Nanobody substitutions against ribosomal protein uL29

The target was bacterial uL29, a small protein of the large ribosomal subunit. The binder was a nanobody, numbered here sequentially along its chain rather than by an antibody scheme.

Target sequence: MKNYELREMDIAELKLQLQELNRTMFNLRYQKITNRLENNLRIRDVRREIARVNTIITEKTKSVERKA

Starting nanobody: QVQLVESGGGLVQAGGSLRLSCAVSGRTDSLFAMGWFRQAPGKEREFVAGIGLSIGYTYVADSAKGRFTISRDNAKNSVYLQMDSLKPEDTALYYCAATESPTISGRRTPSGYDYWGQGTQVTVSS

Predicted complex (target, then binder):
């Protein structure tokens, strides 16, 4: 998936989505530690999405700073 | 899997309210988000509202903002759509959907969801 849809979200919404992803990652790591995680690729996929969202937040922050 | 069953649809006058329910069963701990979509006759299925299942972040389509509220009960086996100030253009078949994907892009489109209910009809008369 391209980052097109994420770039249409405002910064406040992206930060809330990041909170959702961080909580999800926390829960998955607990599942792994307790041997309840059936699919280890879930951790990788969430990590990749967190990185994608952070990249877009940074891009939007730099764009706002230039206009200010 | 996961099974989704919508209920609560019906006929209501403009300005009225309805509360839709989506019962979720099966392996519900694999889900990252749920959403409501609707399809009016002759139109494409469109996003109405969604909710993340970790902290409960909600997001609503512009056409429903301020009027519709998505929520999840404490048991986390049901998701609701409270629809207030209903308009005739809200008339549609409403679907509950759920995804096992952590990907945020696509959550406002049908392709982002893995499981679907059969839909519940909402009809708003003028």
């Amino acid at each position: 998936m391209k980052n097109y849809e994420l770039r249409e979200m405002d910064i406040a919404e992206l930060k809330l989505q990041l909170q959702e992803l961080n909580r999800t990652m926390f829960n998955l790591r607990y599942q792994k530690i307790t041997n309840r995680l059936e699919n280890n690729l879930r951790i990788r996929d969430v990590r990749r999405e967190i990185a994608r969202v952070n990249t877009i937040i940074t891009e939007k922050t730099k764009s706002v700073e230039r206009k200010a | 899997q996961v099974q989704l069953v919508e209920s609560g649809g019906g006929l209501v006058q403009a300005g009225g309210s309805l509360r839709l329910s989506c019962a979720v069963s099966g392996r519900t701990d694999s889900l990252f988000a749920m959403g409501w979509f609707r399809q009016a006759p002759g139109k494409e299925r469109e996003f109405v509202a969604g909710i993340g299942l970790s902290i409960g972040y909600t997001y609503v389509a512009d056409s429903a903002k301020g009027r519709f509220t998505i929520s999840r009960d404490n048991a986390k086996n049901s998701v609701y759509l409270q629809m207030d100030s209903l308009k005739p253009e809200d008339t549609a078949l409403y679907y509950c959907a759920a995804t096992e994907s952590p990907t945020i892009s696509g959550r406002r489109t049908p392709s982002g969801y893995d499981y679907w209910g059969q839909g519940t009809q909402v009809t708003v008369s003028s």

The site was largely helical, with hydrophobic target residues such as Leu6, Leu21 and Val46 among charged ones such as Glu20, Arg42 and Glu49. The nanobody's CDR1 lay against target Thr24 and Arg42, CDR2 followed the helix from Glu13 to Thr24, and CDR3 reached from Val46 to the target's N-terminal end. All structures and effects on binding described here were calculated, and none was seen in an experiment. Each step modified the working design, the best so far, and was compared with it.

Step 1. Thr103Ser and Ile104Leu, in CDR3, left the predicted stability of the complex about the same. Serine, like threonine, only grazed target Glu49. Leucine gave up target Met9 but kept the packing against Leu6, Gln17 and Leu21 and the backbone hydrogen bond to Glu49, suggesting that either aliphatic shape fitted. The starting nanobody remained the working design.

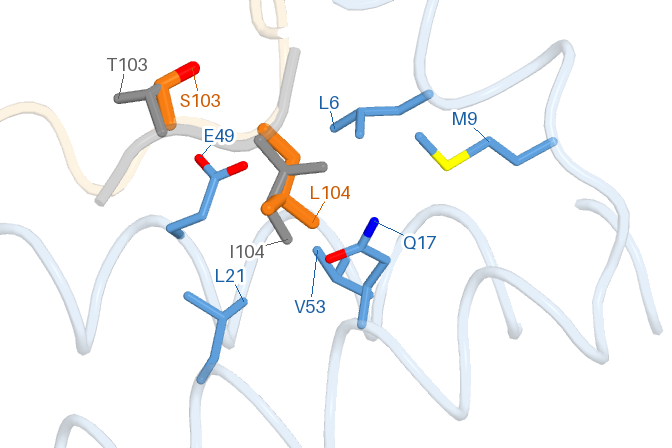
Ile104Leu and Thr103Ser near target Leu6, Met9, Leu21 and Glu49, with old side chains gray, new ones orange and target residues blue. Throughout, dashed lines are the polar contacts of just the one model drawn; a bond that most other predictions lack is treated as absent in the text.

Step 2. Pro102Tyr with Thr109Tyr, both in CDR3, was predicted to stabilize the complex. Proline had rested on target Asp45 and Val46; tyrosine also reached Thr24 and Arg42, hydrogen-bonding to the latter. Binder Phe32 gained packing on target Glu20 and Leu21, while binder Leu53 lost its backbone bond to Glu20. Position 109 hardly met the target before or after, so the broad ring at 102 was the likelier contributor. Both substitutions were kept.

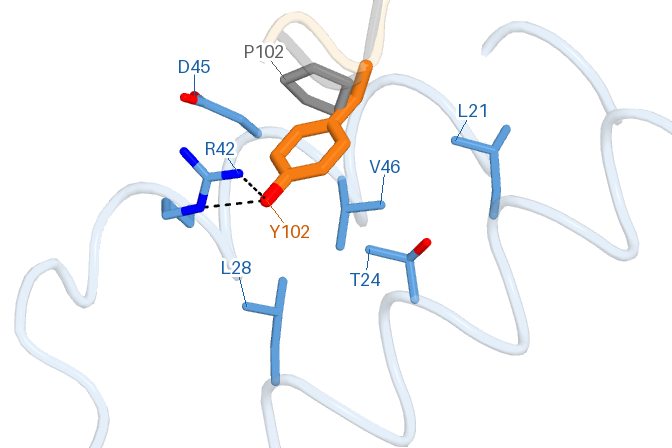
Pro102Tyr with target Thr24, Arg42, Asp45 and Val46.

Step 3. The CDR3 pair Thr103His and Arg108His was predicted to destabilize the complex and was dropped. His103 added a hydrogen bond to target Glu49, but the salt bridge from binder Arg108 to target Glu13 became a simple hydrogen bond. Histidine is shorter than arginine and usually neutral, so the lost charge pairing may have outweighed the gain.

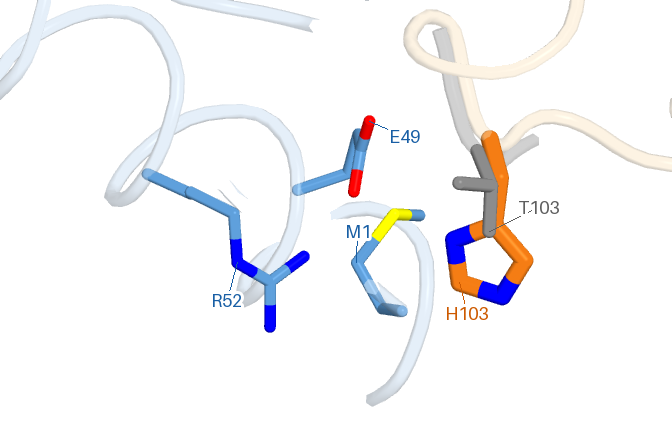
Thr103His with target Met1, Glu49 and Arg52.

Step 4. With Gly106Tyr and Arg107Leu in CDR3, the complex was predicted to be strongly stabilized. Tyr106 packed against target Glu5, where glycine had offered a backbone hydrogen bond. Arg107 had no lasting contact, and leucine only brushed target Gln17. Binder Ile104 also reached target Val53, losing its packing on Glu49. These modest changes did not fully explain so large an effect. Both substitutions entered the working design.

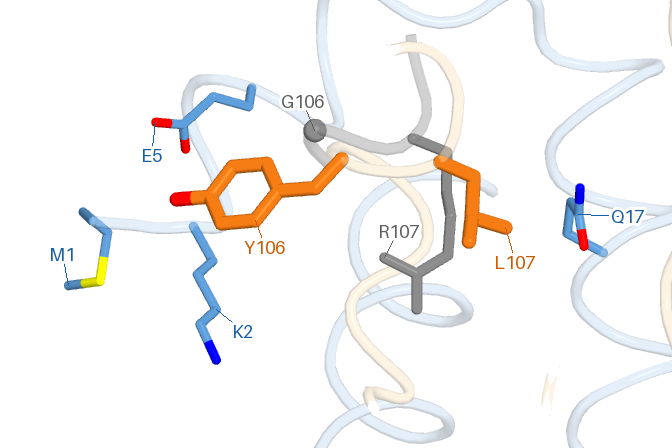
Gly106Tyr and Arg107Leu with target Lys2, Glu5 and Gln17.

Step 5. Ser54Leu and Gly56Asp, in CDR2, were predicted to destabilize the complex severely and were discarded. No reliable binding geometry emerged. Both original residues had hydrogen-bonded to target Glu20 through their backbones, and the serine also to Thr24. Leucine lacks that hydroxyl, and aspartate would bring a like charge near Glu20; either could have been responsible.

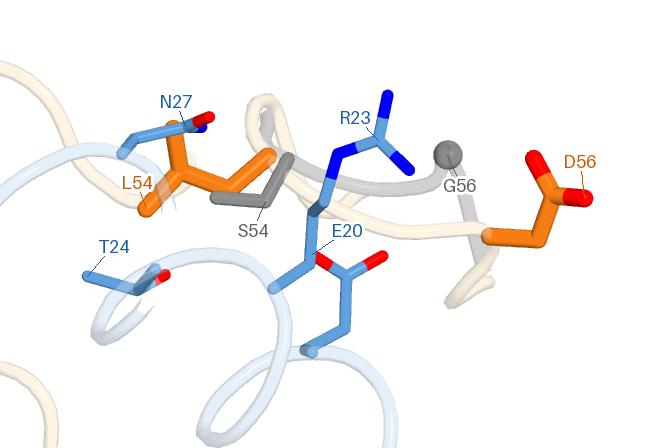
Ser54Leu and Gly56Asp laid onto the earlier design's pose, with target Glu20, Arg23 and Thr24.

Step 6. Ile55Tyr in CDR2 and Thr103Glu in CDR3 made little difference to predicted stability. Tyrosine covered target Gln19, Glu20 and Arg23 as isoleucine had. Glu103 turned a packing contact with target Lys2 into a salt bridge, but binder Glu100 lost its backbone bond to target Arg42, so gains and losses perhaps cancelled. Neither was retained.

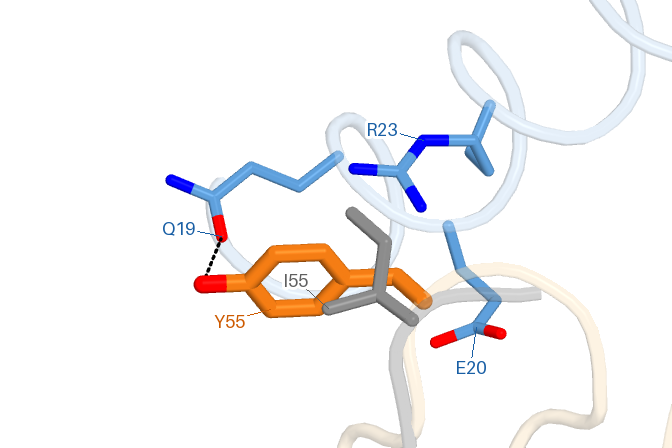
Ile55Tyr with target Gln19, Glu20 and Arg23.

Step 7. Ser54Asp in CDR2, together with Leu107Tyr in CDR3, was predicted to destabilize the complex greatly. The variant could not be placed with confidence and was set aside. Leu107 had been peripheral, whereas Ser54 had bonded to target Glu20 and Thr24. A carboxylate repelled by Glu20 was therefore the more plausible cause.

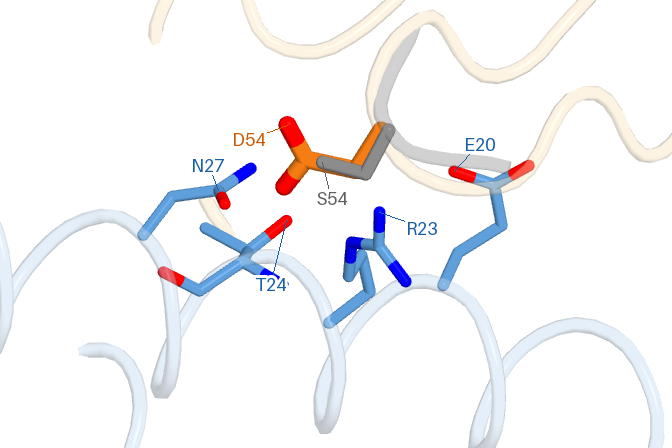
Ser54Asp laid onto the earlier design's pose, with target Glu20, Arg23 and Thr24.

Step 8. A large destabilization was predicted for Leu53Asp in CDR2 with Ile104Leu in CDR3, and the working design stood. Leu104 again lost target Met9, and binder Tyr106 left target Glu5. Since the same leucine had been tolerated in step 1, albeit in an earlier background, suspicion fell on Asp53. Like Leu53, it only skimmed target Glu20, but charge repulsion needs no close contact.

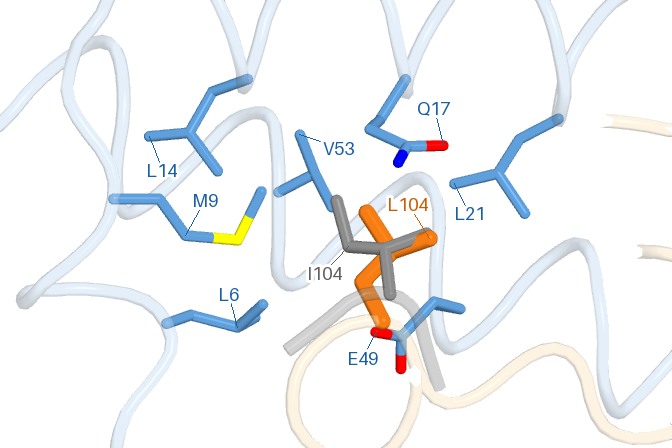
Ile104Leu with target Leu6, Met9, Gln17, Leu21 and Val53.

Step 9. Phe32Tyr in CDR1 and Tyr102Lys in CDR3 were predicted to destabilize the complex sharply and were not kept. The modelled arrangement became uncertain. Phe32 had lain on target Glu20, Leu21 and Thr24, where an added hydroxyl might not fit. Lysine at 102 would replace a broad ring with a positive charge beside target Arg42.

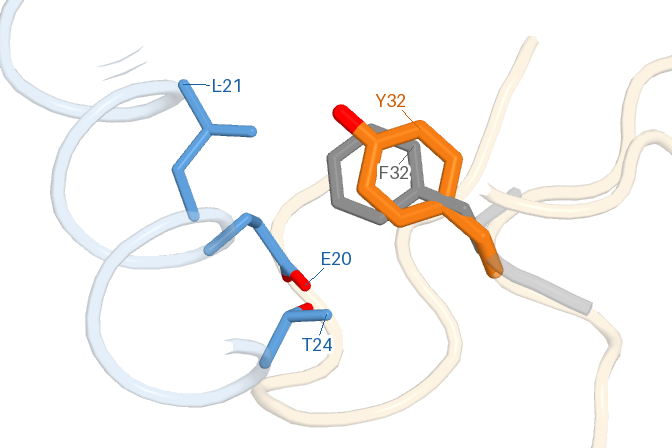
Phe32Tyr laid onto the earlier design's pose, with target Glu20, Leu21 and Thr24.

Step 10. Combining Leu53Tyr in CDR2 with Thr103Val in CDR3 was predicted to destabilize the complex, so both were dropped. Position 53 stayed at the fringe of target Glu20. Valine lost threonine's packing on target Lys2 and only approached Glu49. Such small contact changes offered no clear explanation.

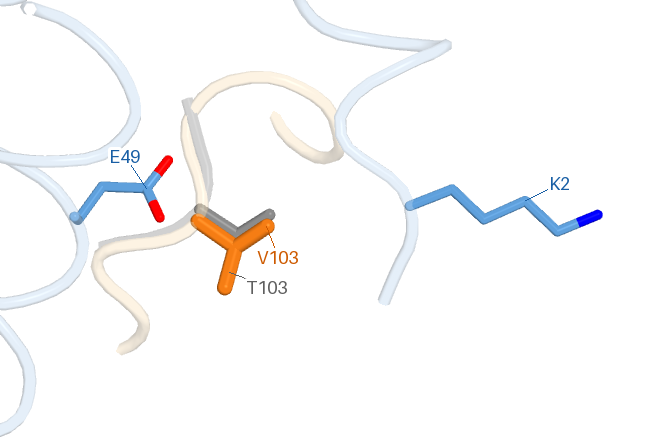
Thr103Val with target Lys2 and Glu49.

Step 11. Phe32Pro in CDR1 and Tyr102Pro in CDR3 brought a large predicted destabilization and were discarded. Pro32 held only target Thr24, and Pro102 forfeited the tyrosine's packing and its hydrogen bond to target Arg42. The salt bridge from binder Arg27 to target Glu38 went too. Prolines apparently could not cover the helical surface as the aromatic rings had.

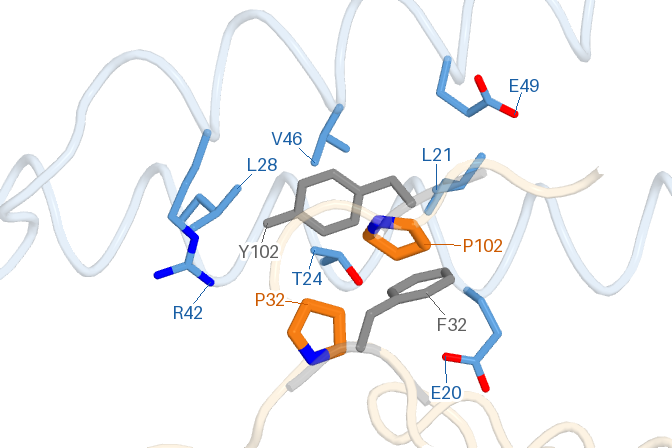
Tyr102Pro and Phe32Pro with target Leu21, Thr24, Arg42 and Val46.

Step 12. Predicted stability was essentially unchanged by Ser54Gln in CDR2 and Tyr102Phe in CDR3. Glutamine kept the backbone bond to target Glu20 and hydrogen-bonded to Asn27 instead of Thr24, so a larger, neutral polar residue could fit. Phenylalanine preserved tyrosine's packing without the bond to target Arg42, suggesting that the ring mattered more than the hydroxyl. The working design stayed as it was.

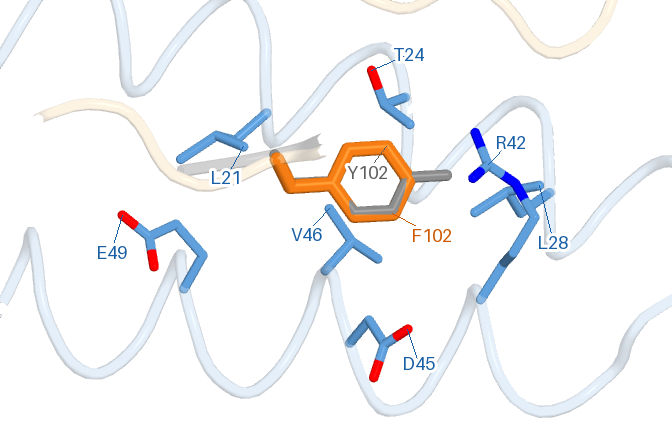
Tyr102Phe with target Thr24, Arg42, Asp45 and Val46.

Step 13. Gly52Ser in CDR2 with Glu100Gln in CDR3 was predicted to destabilize the complex heavily and was not adopted. No dependable placement was found. Glu100 had formed a salt bridge with target Arg42, which neutral glutamine cannot make. Gly52 had just grazed target Glu20, but a side chain there might also have crowded the loop.

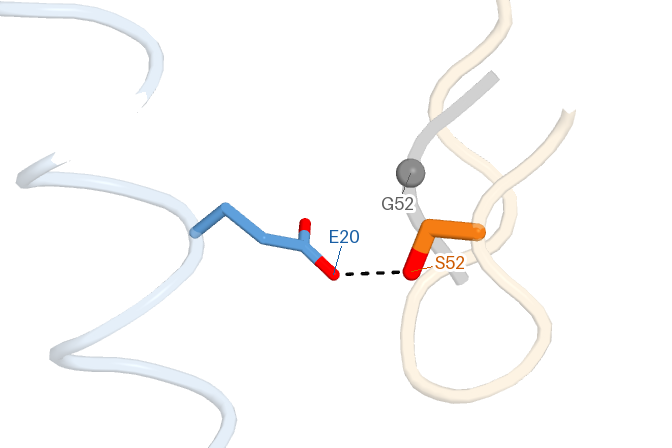
Gly52Ser with target Glu20.

Step 14. The CDR3 substitutions Ile104Thr and Tyr106Trp were predicted to destabilize the complex substantially and were dropped. Threonine added a hydrogen bond to target Glu49 but no longer reached Leu21 or Val53, probably a poor exchange in a hydrophobic patch. Tryptophan lost the tyrosine's contact with target Glu5 and found no lasting replacement.

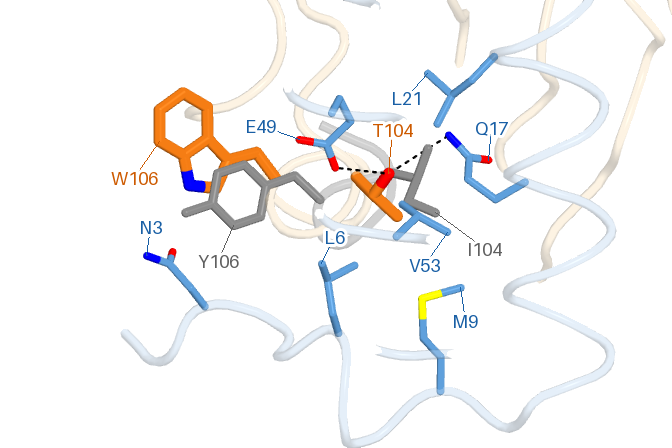
Ile104Thr and Tyr106Trp with target Leu6, Leu21, Glu49 and Val53.

Step 15. Ile55Trp and Tyr57Phe, in CDR2, were predicted neither to stabilize nor to destabilize the complex appreciably. Tryptophan extended isoleucine's packing to target Leu16, while phenylalanine kept Glu13, Leu16 and Gln17 but lost packing on Glu20. Both retained their backbone bonds to Glu20, which may explain the tolerance. Neither was carried forward.

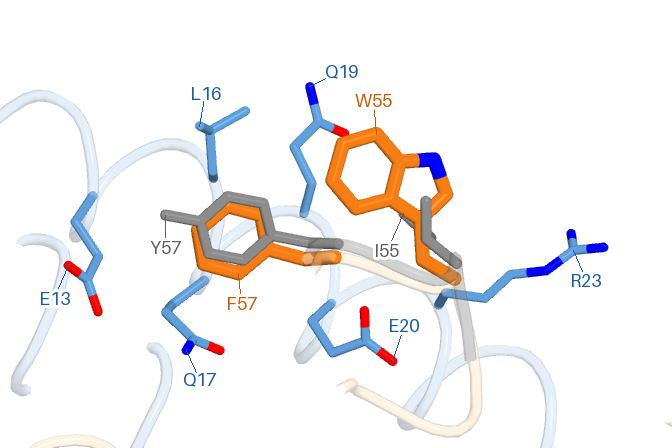
Tyr57Phe and Ile55Trp with target Glu13, Leu16, Glu20 and Arg23.

Step 16. Thr103His, now with Ser111Glu in CDR3, was predicted to stabilize the complex. Histidine exchanged packing on target Lys2 for a hydrogen bond to Glu49. Where Ser111 had made no steady contact, glutamate formed a salt bridge with Lys2 and a hydrogen bond to target Tyr4. Binder Ser105 and Tyr106 also settled against Tyr4. His103 had featured in the unfavorable step 3, so the new N-terminal contacts, with Arg108 intact, seemed the likelier explanation. Both were kept.

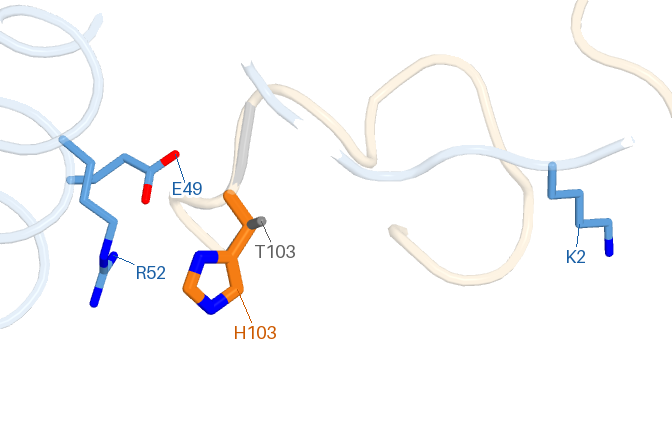
Thr103His with target Lys2, Glu49 and Arg52.

The step 16 variant was the best overall, carrying Pro102Tyr, Thr103His, Gly106Tyr, Arg107Leu, Thr109Tyr and Ser111Glu, all in CDR3. Its interface was modelled with confidence, and its complex was predicted to be far more stable than the starting one.

Final nanobody: QVQLVESGGGLVQAGGSLRLSCAVSGRTDSLFAMGWFRQAPGKEREFVAGIGLSIGYTYVADSAKGRFTISRDNAKNSVYLQMDSLKPEDTALYYCAATESYHISYLRYPEGYDYWGQGTQVTVSS

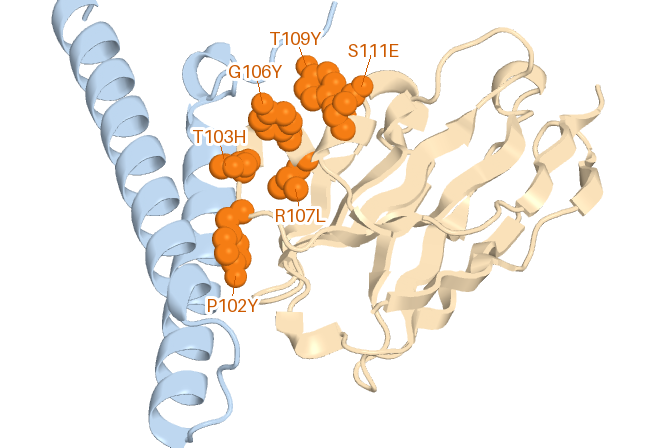
The final complex, with the target pale blue, the binder pale orange and side chains that differ from the start as orange spheres.

Because substitutions came in pairs, the preferences of single positions remained inferences. The predictions favored aromatic rings at binder positions 32 and 102, covering the target from Leu21 to Val46, and a large aliphatic residue at 104 against Leu6, Leu21 and Val53. They favored CDR2 backbone bonds to target Glu20, with a neutral polar residue at 54 and latitude for aromatics at 55 and 57. Around this core they favored complementary charges, pairing binder Arg27, Glu100, Arg108 and Glu111 with target Glu38, Arg42, Glu13 and Lys2 respectively, and tyrosines at 106 and 109 against the target's N-terminal end. They argued against acidic CDR2 residues near Glu20, removing the rings at 32 and 102, a small polar residue at 104, and neutralizing Glu100 or Arg108.